# Nanobody substitutions against a peptidyl-prolyl cis-trans isomerase

Target, a peptidyl-prolyl cis-trans isomerase: MKKAIIATAKGEIELELFDKEAPNTVANFEKLATSGYYDGLIFHRVIPNFMIQGGCPDGTGCGGPGYHIDCEINSHKHGTGALSMAHAGKNTGGSQFFITHCPQRHLDGVHTVFGNVVKGQDVVDSIKMGDKMESVRVVDEA

Starting nanobody (residues numbered sequentially along each chain): QVQLVESGGGLVQAEGSLRLSCLVSGDIGNYYFMGWYRQAPGKQREFVARIDKEGTINYADSVRGRFTISKDNSKKTLYLQMGSLQPEDTAVYYCRLGGEETYWGQGTQVTVSS

Computed backbone of the complex, before any changes:
């Protein structure tokens, strides 16, 4: 089982990654994380009772890694703490992702859910616009 | 072969300044950013500052306002100007070229005495 650990000044967010249901999305996220791509980037869009969004290299919401990945729509739902790929339409995801505060079922079937918070939802709920990811690590646990 | 060589570390008193340099050699190809990380004894390596290909700069909160990252493309050199240094800034500082392949320098020691 792969886990992501997002370190912030407000604590760590630990997420299970769904590498069986969204293998290319998880592989892309892992590649960016381990290369340091997310280090020092902010949560540039935070909407109360909805989600926190980050992973834009210039903090504008328009940036990405210079390529797109295809959506990997699956049976995982946008419940509380869902880790999902941001995009500007089908098959336009890159580096940006969001984590839900609470269920957002209108997003099911539209965005790739590729993980879920297992620890630190209180940290997710405390994040404000401009808060930084100090690091993002991916670990493989039995 | 990409190589990164740090220099400019040393011993300095609190509130002092140092300027670190990182000389980059080789064909760096496609990359996301150049940056500085540091590792204090008994701690994990932590992010300090980065500058990407478009010139966008990000700092760790612990150093923002005191440190300045810059690069000189003609000299193939990345810099870290460190001001208002405190004992907590004591660490080995590493230069990083982040991309599909990641390269690290060997590090330069910075020691801030009280």

All structures and effects on binding here are computed predictions, not measurements.

## Position 50 and the CDR loops

Round 1. Binder Arg50, in CDR2, hydrogen-bonds to the backbone of target Gly36, Tyr37 and Asp39, while Gly99, in CDR3, grazes target Ser35. Is the Arg50→Asn + Gly99→Asn variant a weaker or stronger partner?

Result: Much weaker, by prediction, with no reliable binding pose. Asparagine may be too short to reach that backbone, though Asn99 could also be responsible. The starting design remains the baseline.

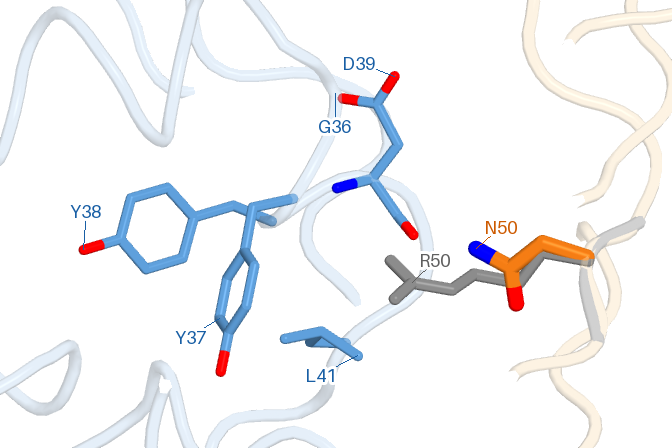
Arg50→Asn overlaid on the baseline pose near target Gly36, Tyr37 and Asp39, with the old side chain gray, the new one orange and target residues blue. In every panel, a dashed line is a polar contact in that particular model; the description keeps to bonds found in a majority of the models.

Round 2. Binder Asn30, in CDR1, has no lasting target contact, and Glu100, in CDR3, brushes target Lys31. Would Asn30→Gly + Glu100→Gly make the complex more or less stable?

Result: Far less stable, as modelled, and the pose is uncertain. Such light contacts hardly explain this. The glycines may loosen the loops, and a negative charge near target Lys31 is lost.

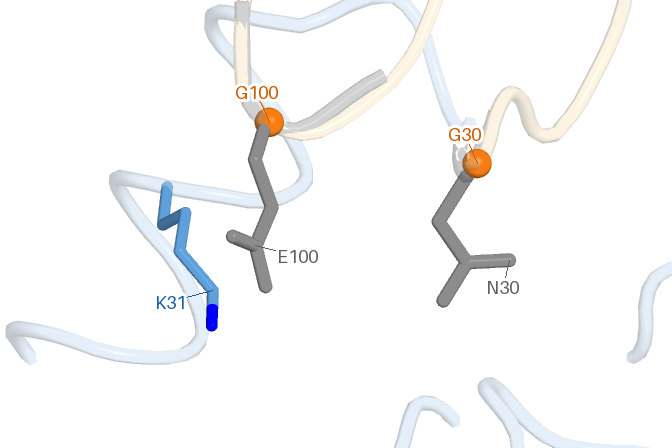
Asn30→Gly + Glu100→Gly overlaid on the baseline pose, with target Lys31.

Round 3. Binder Arg96, in CDR3, hydrogen-bonds to the backbone of target Thr34 and Ser35 and forms a salt bridge with target Asp39. Arg50 holds the adjoining loop. Is Arg50→Leu + Arg96→Pro positive, negative or null for affinity?

Result: Strongly negative, the prediction says, with no dependable pose. Neither new side chain can donate a hydrogen bond or pair with an aspartate, which probably leaves this polar patch unsatisfied.

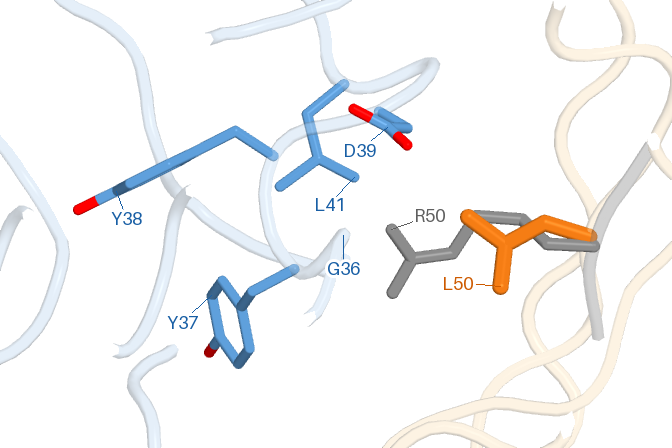
Arg50→Leu overlaid on the baseline pose, with target Gly36, Tyr37 and Asp39.

Round 4. Binder Ile57, in CDR2, makes no consistent contact, and Thr102, in CDR3, skims target Ser35. Does Ile57→Leu + Thr102→Ser give a weaker or stronger partner?

Result: Apparently neither, by prediction. Both conservative replacements behave like the originals, although the salt bridge from binder Asp61 to target Lys132 disappears. The baseline is unchanged.

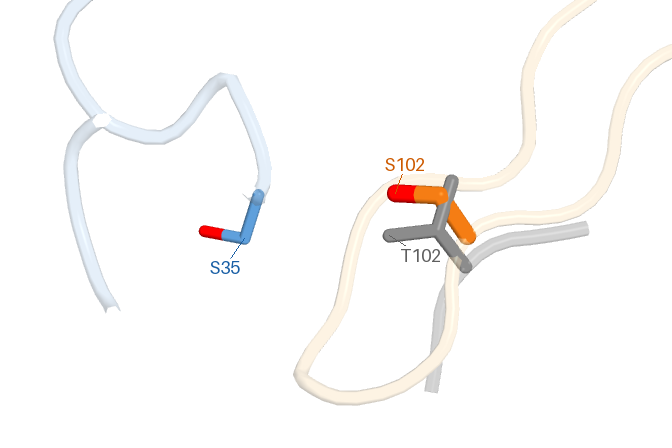
Thr102→Ser beside target Ser35.

Round 5. Binder Asp52, in CDR2, lightly touches target Pro57, as Gly99 does target Ser35. With Asp52→Leu + Gly99→His, would the complex be more or less stable?

Result: Much less stable in the model, which finds no convincing pose. The old contacts say little about why. Asp52 may help shape its loop, or position 99 may lack room for a ring.

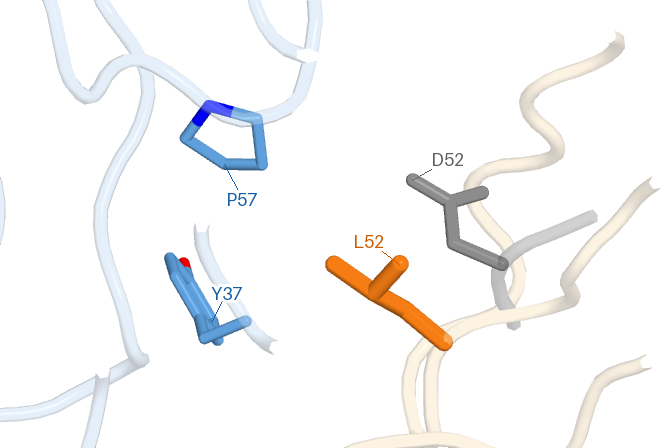
Asp52→Leu with target Tyr37 and Pro57.

## The CDR1 aromatics and CDR2

Round 6. Binder Tyr32, in CDR1, rests against target Leu32, Ser35 and Tyr37, and Arg50 bonds to the target's loop backbone. How does Tyr32→Phe + Arg50→Lys rate for affinity?

Result: Strongly positive, as predicted, and this becomes the baseline. Phe32 and Lys50 keep their predecessors' contacts, and binder Asn58 gains a hydrogen bond to the backbone of target Pro57. Dropping the hydroxyl may suit a partly greasy site, and lysine's compact charged tip may fit the backbone oxygens better. Their contributions cannot be separated.

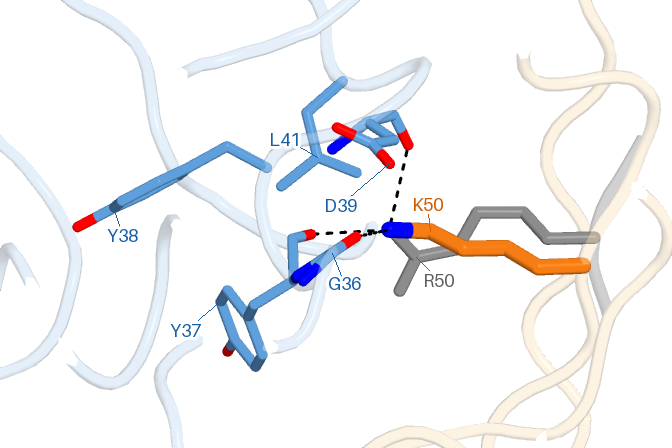
Arg50→Lys with target Gly36, Tyr37 and Asp39.

Round 7. In CDR2, binder Thr56 lies against target Asp58, and binder Asn58 bonds to the backbone of target Pro57. Is the Thr56→Val + Asn58→Asp variant a weaker or stronger partner?

Result: Far weaker, the model suggests, with no trustworthy pose. Both substitutions remove hydrogen-bond donors, and the added negative charge may be repelled by target Asp39 and Asp58.

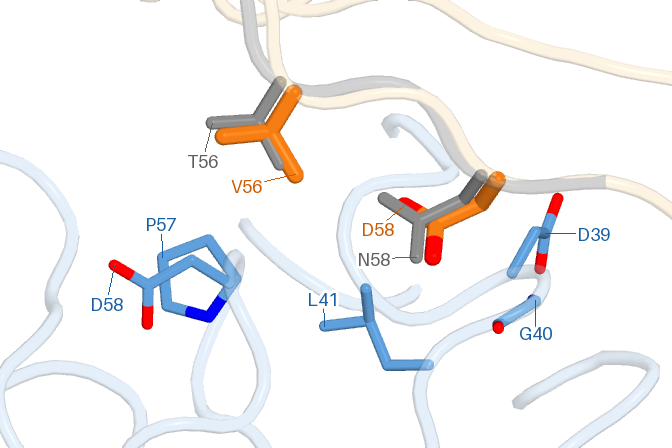
Thr56→Val + Asn58→Asp with target Asp39, Pro57 and Asp58.

Round 8. Binder Phe33, in CDR1, covers target Ser35 and Gly36, while Lys50 bonds to the target's loop backbone. Would Phe33→Ala + Lys50→His leave the complex more or less stable?

Result: Far less stable, by computation, and the pose is unresolved. Alanine probably leaves a gap over the glycine, while histidine is shorter than lysine and mostly uncharged.

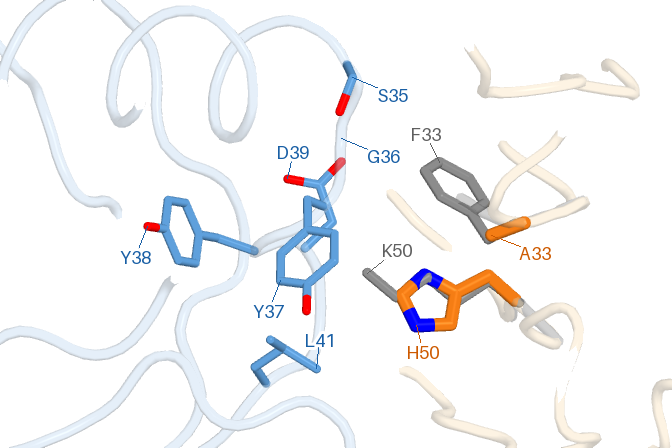
Phe33→Ala + Lys50→His overlaid on the baseline pose, with target Ser35, Gly36, Tyr37 and Asp39.

Round 9. Binder Lys50 reaches the backbone of target Gly36, Tyr37 and Asp39, whereas Glu54, also in CDR2, has no regular contact. Is Lys50→Arg + Glu54→Arg positive, negative or null for affinity?

Result: Strongly negative, according to the prediction. Arg50 leans on target Tyr37 and keeps only the bond to that residue's backbone, and Arg54 finds no steady partner. This fits a preference for lysine at 50, but the charge reversal at 54 could also matter.

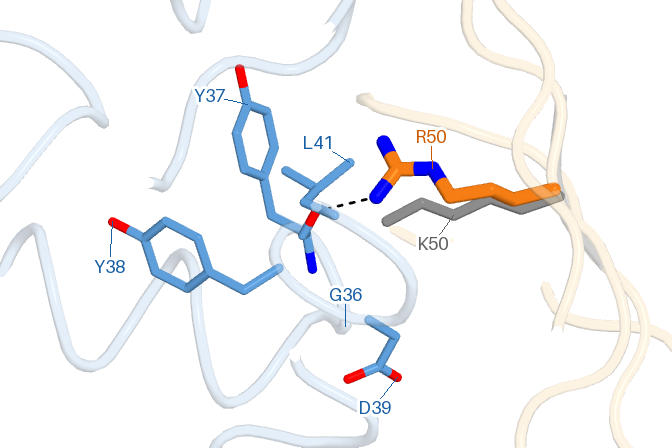
Lys50→Arg with target Gly36, Tyr37 and Asp39.

Round 10. Binder Phe32 sits against target Leu32, Ser35 and Tyr37, and Gly98, in CDR3, grazes target Ser35. Does Phe32→Met + Gly98→Glu make a weaker or stronger partner?

Result: A much weaker one is predicted, without a settled pose. Flexible methionine may replace a flat ring poorly, and glutamate may crowd or reshape CDR3.

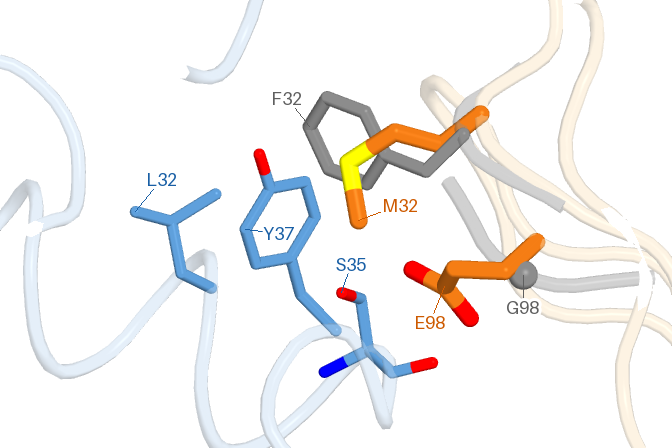
Phe32→Met + Gly98→Glu overlaid on the baseline pose, with target Leu32, Ser35 and Tyr37.

Round 11. Binder Phe32 and Lys50 both meet target Tyr37, through packing and a backbone hydrogen bond respectively. Would the complex be more or less stable with Phe32→Ile + Lys50→Tyr?

Result: Much less stable, as computed, and no clear pose emerges. Branched isoleucine lacks the aromatic face, and a bulky, neutral tyrosine is unlikely to reproduce lysine's bonds.

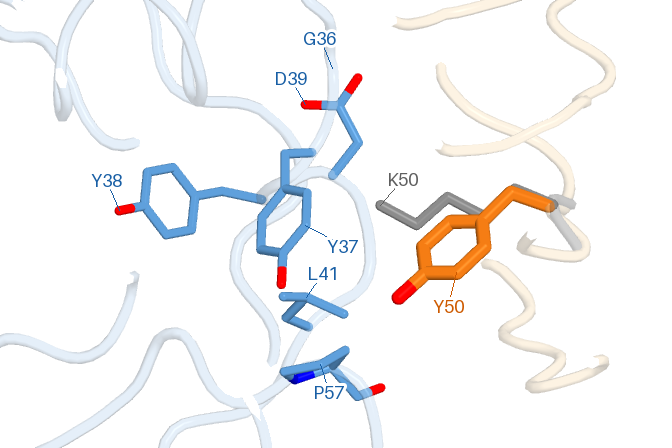
Lys50→Tyr overlaid on the baseline pose, with target Gly36, Tyr37, Asp39 and Pro57.

Round 12. Binder Phe33 lies over target Ser35 and Gly36, and Arg96 engages target Thr34, Ser35 and Asp39. How does Phe33→Tyr + Arg96→Ile rate for affinity?

Result: Negative, by prediction. Tyr33 hydrogen-bonds to the backbone of target Ser35 and packs against target Ser35, Gly36 and Tyr37. Ile96, however, only brushes Ser35, and the binder's framework Tyr37 stops packing against target Asp39. Losing arginine's hydrogen bonds and salt bridge probably outweighs anything the new hydroxyl offers.

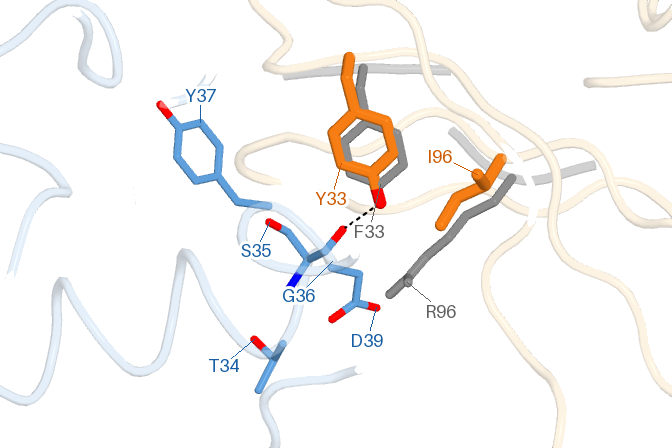
Phe33→Tyr + Arg96→Ile with target Thr34, Ser35, Gly36 and Asp39.

Round 13. Binder Lys50 bonds to the backbone around target Tyr37, and Asn58 to that of target Pro57. Is the Lys50→Tyr + Asn58→Leu variant a weaker or stronger partner?

Result: Far weaker in the prediction, with the pose left in doubt. CDR2 probably loses its grip on both target loops, since leucine cannot donate a side-chain hydrogen bond and tyrosine lacks lysine's charge.

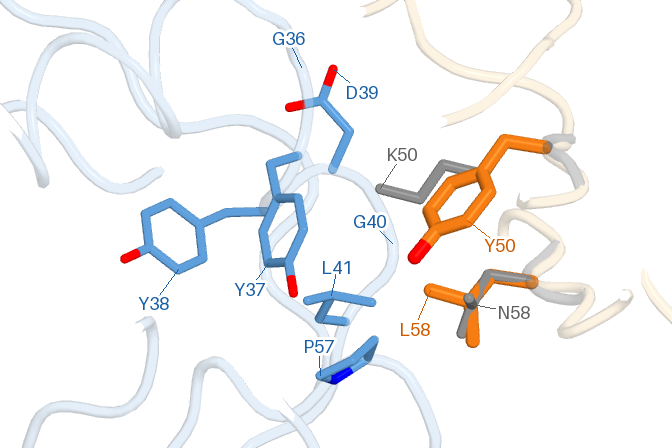
Lys50→Tyr + Asn58→Leu overlaid on the baseline pose, with target Gly36, Tyr37, Asp39 and Pro57.

## The flanks of CDR2 and CDR3

Round 14. Binder Asp52 skims target Pro57, and Thr102 skims target Thr34 and Ser35. Would Asp52→Glu + Thr102→Val make the complex more or less stable?

Result: Much less stable, the model indicates, with no reliable pose. These faint contacts do not account for so large an effect. Aspartate's exact length at 52, or a hydroxyl at 102, may matter for loop shape.

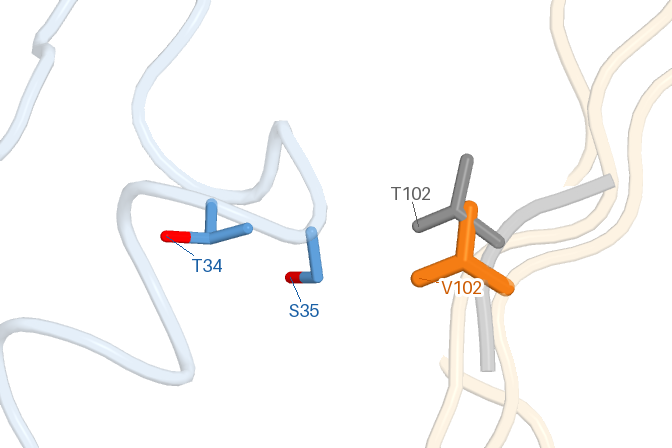
Thr102→Val with target Thr34 and Ser35.

Round 15. Binder Tyr59, in CDR2, makes slight contact with target Lys132, as Thr102 does with target Thr34 and Ser35. Is Tyr59→Val + Thr102→Ser positive, negative or null for affinity?

Result: Positive, by prediction, and both substitutions enter the baseline. The backbone of Val59 hydrogen-bonds to target Lys132, perhaps because the smaller side chain lets the chains settle closer. Ser102 keeps the same light contacts and was part of the neutral pair in round 4, so Val59 is the likelier contributor, though it is not tested alone.

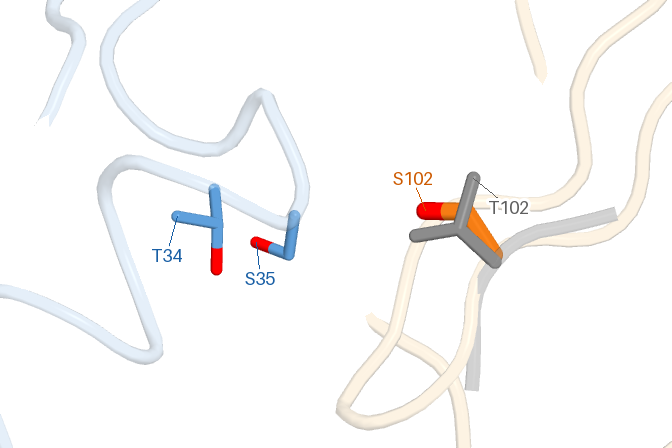
Thr102→Ser with target Thr34 and Ser35.

Round 16. Binder Asn58 hydrogen-bonds to the backbone of target Pro57, and Gly99 brushes target Ser35. Does Asn58→Leu + Gly99→Thr give a weaker or stronger partner?

Result: Much weaker, as modelled. Leu58 trades the hydrogen bond for packing against target Gly40 and Leu41, and Thr99 still just grazes Ser35. Binder Arg96 no longer packs against Ser35, and the baseline's salt bridge from binder Glu100 to target Lys31 is lost. The new greasy contact seems not to make up for the missing bond and a possibly displaced CDR3.

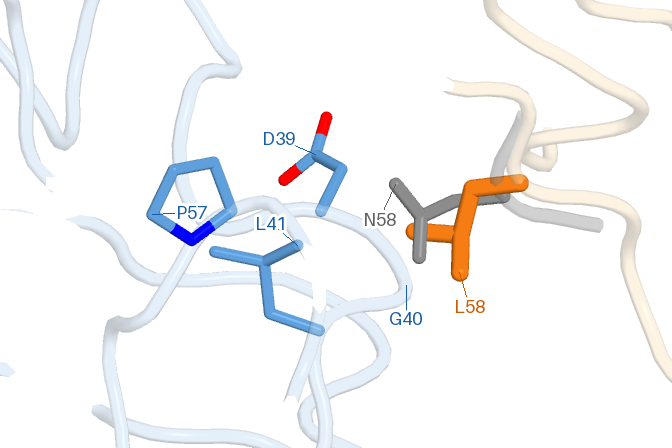
Asn58→Leu with target Gly40, Leu41 and Pro57.

## Around target Ser35

Round 17. Binder Phe32 presses on target Leu32, Ser35 and Tyr37, and Phe33 on target Ser35, Gly36 and Tyr37. Would Phe32→Leu + Phe33→Leu leave the complex more or less stable?

Result: Far less stable, by prediction. The leucine at 32 only brushes its former partners, and the one at 33 keeps Gly36 and Tyr37 but loses Ser35. Binder Tyr37 also stops packing against target Asp39. Hydrophobicity alone seems insufficient here without the reach and flatness of the rings.

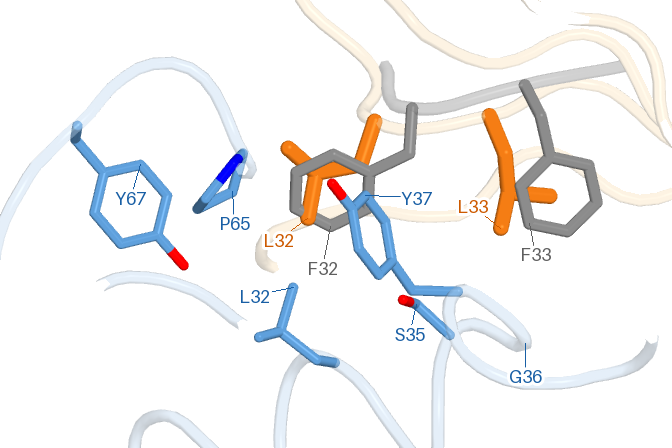
Phe32→Leu + Phe33→Leu with target Leu32, Ser35, Gly36 and Tyr37.

Round 18. Binder Arg96 bonds to the backbone of target Thr34 and Ser35 and pairs with target Asp39, while Ser102 lightly touches Thr34 and Ser35. How does Arg96→Met + Ser102→Gly rate for affinity?

Result: Strongly negative, as computed. Met96 merely skims Ser35, and Gly102 has no lasting contact. Methionine is long but lacks arginine's charge and donors, which probably explains much of the loss.

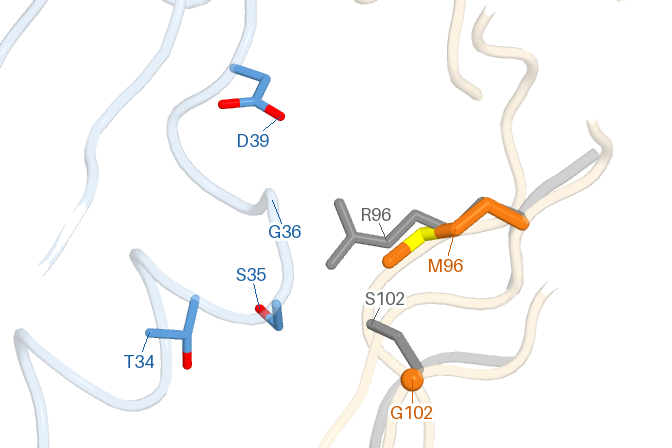
Arg96→Met + Ser102→Gly with target Thr34, Ser35 and Asp39.

## The whole interface

The best design is the round 15 baseline, carrying Tyr32→Phe + Arg50→Lys + Tyr59→Val + Thr102→Ser. It has a confidently modelled interface and is predicted to bind far better than the starting design.

Its sequence is: QVQLVESGGGLVQAEGSLRLSCLVSGDIGNYFFMGWYRQAPGKQREFVAKIDKEGTINVADSVRGRFTISKDNSKKTLYLQMGSLQPEDTAVYYCRLGGEESYWGQGTQVTVSS

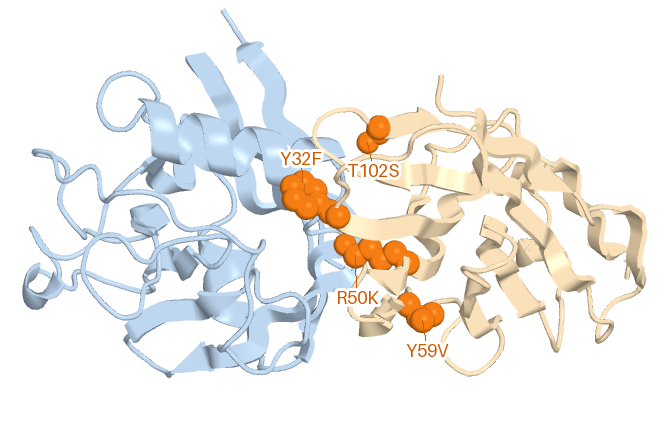
The final complex, with the target pale blue, the binder pale orange and side chains that differ from the start as orange spheres.

What does this target want from a binder? The predictions favor long, positively charged donors for the backbone from target Thr34 to Asp39: lysine at binder position 50, and arginine at 96, which also pairs with Asp39. They favor aromatic rings at 32 and 33, both phenylalanine in the best design, to cover target Leu32, Ser35, Gly36 and Tyr37.

Around that core, the favored design keeps framework Tyr37 and Phe47 against target Asp39, and Asn58 bonded to the backbone of target Pro57. The backbone of binder Val59 and the charge of Asp61 engage target Lys132, while binder Glu100 pairs with target Lys31.

The predictions disfavor neutral residues at binder positions 50 and 96, non-aromatic ones at 32 and 33, and leucine or aspartate at 58. Variants replacing binder Asp52, Gly98 or Gly99 also fare poorly, despite those residues' slight contacts. Because every substitution comes paired with another, each single-position preference remains an inference.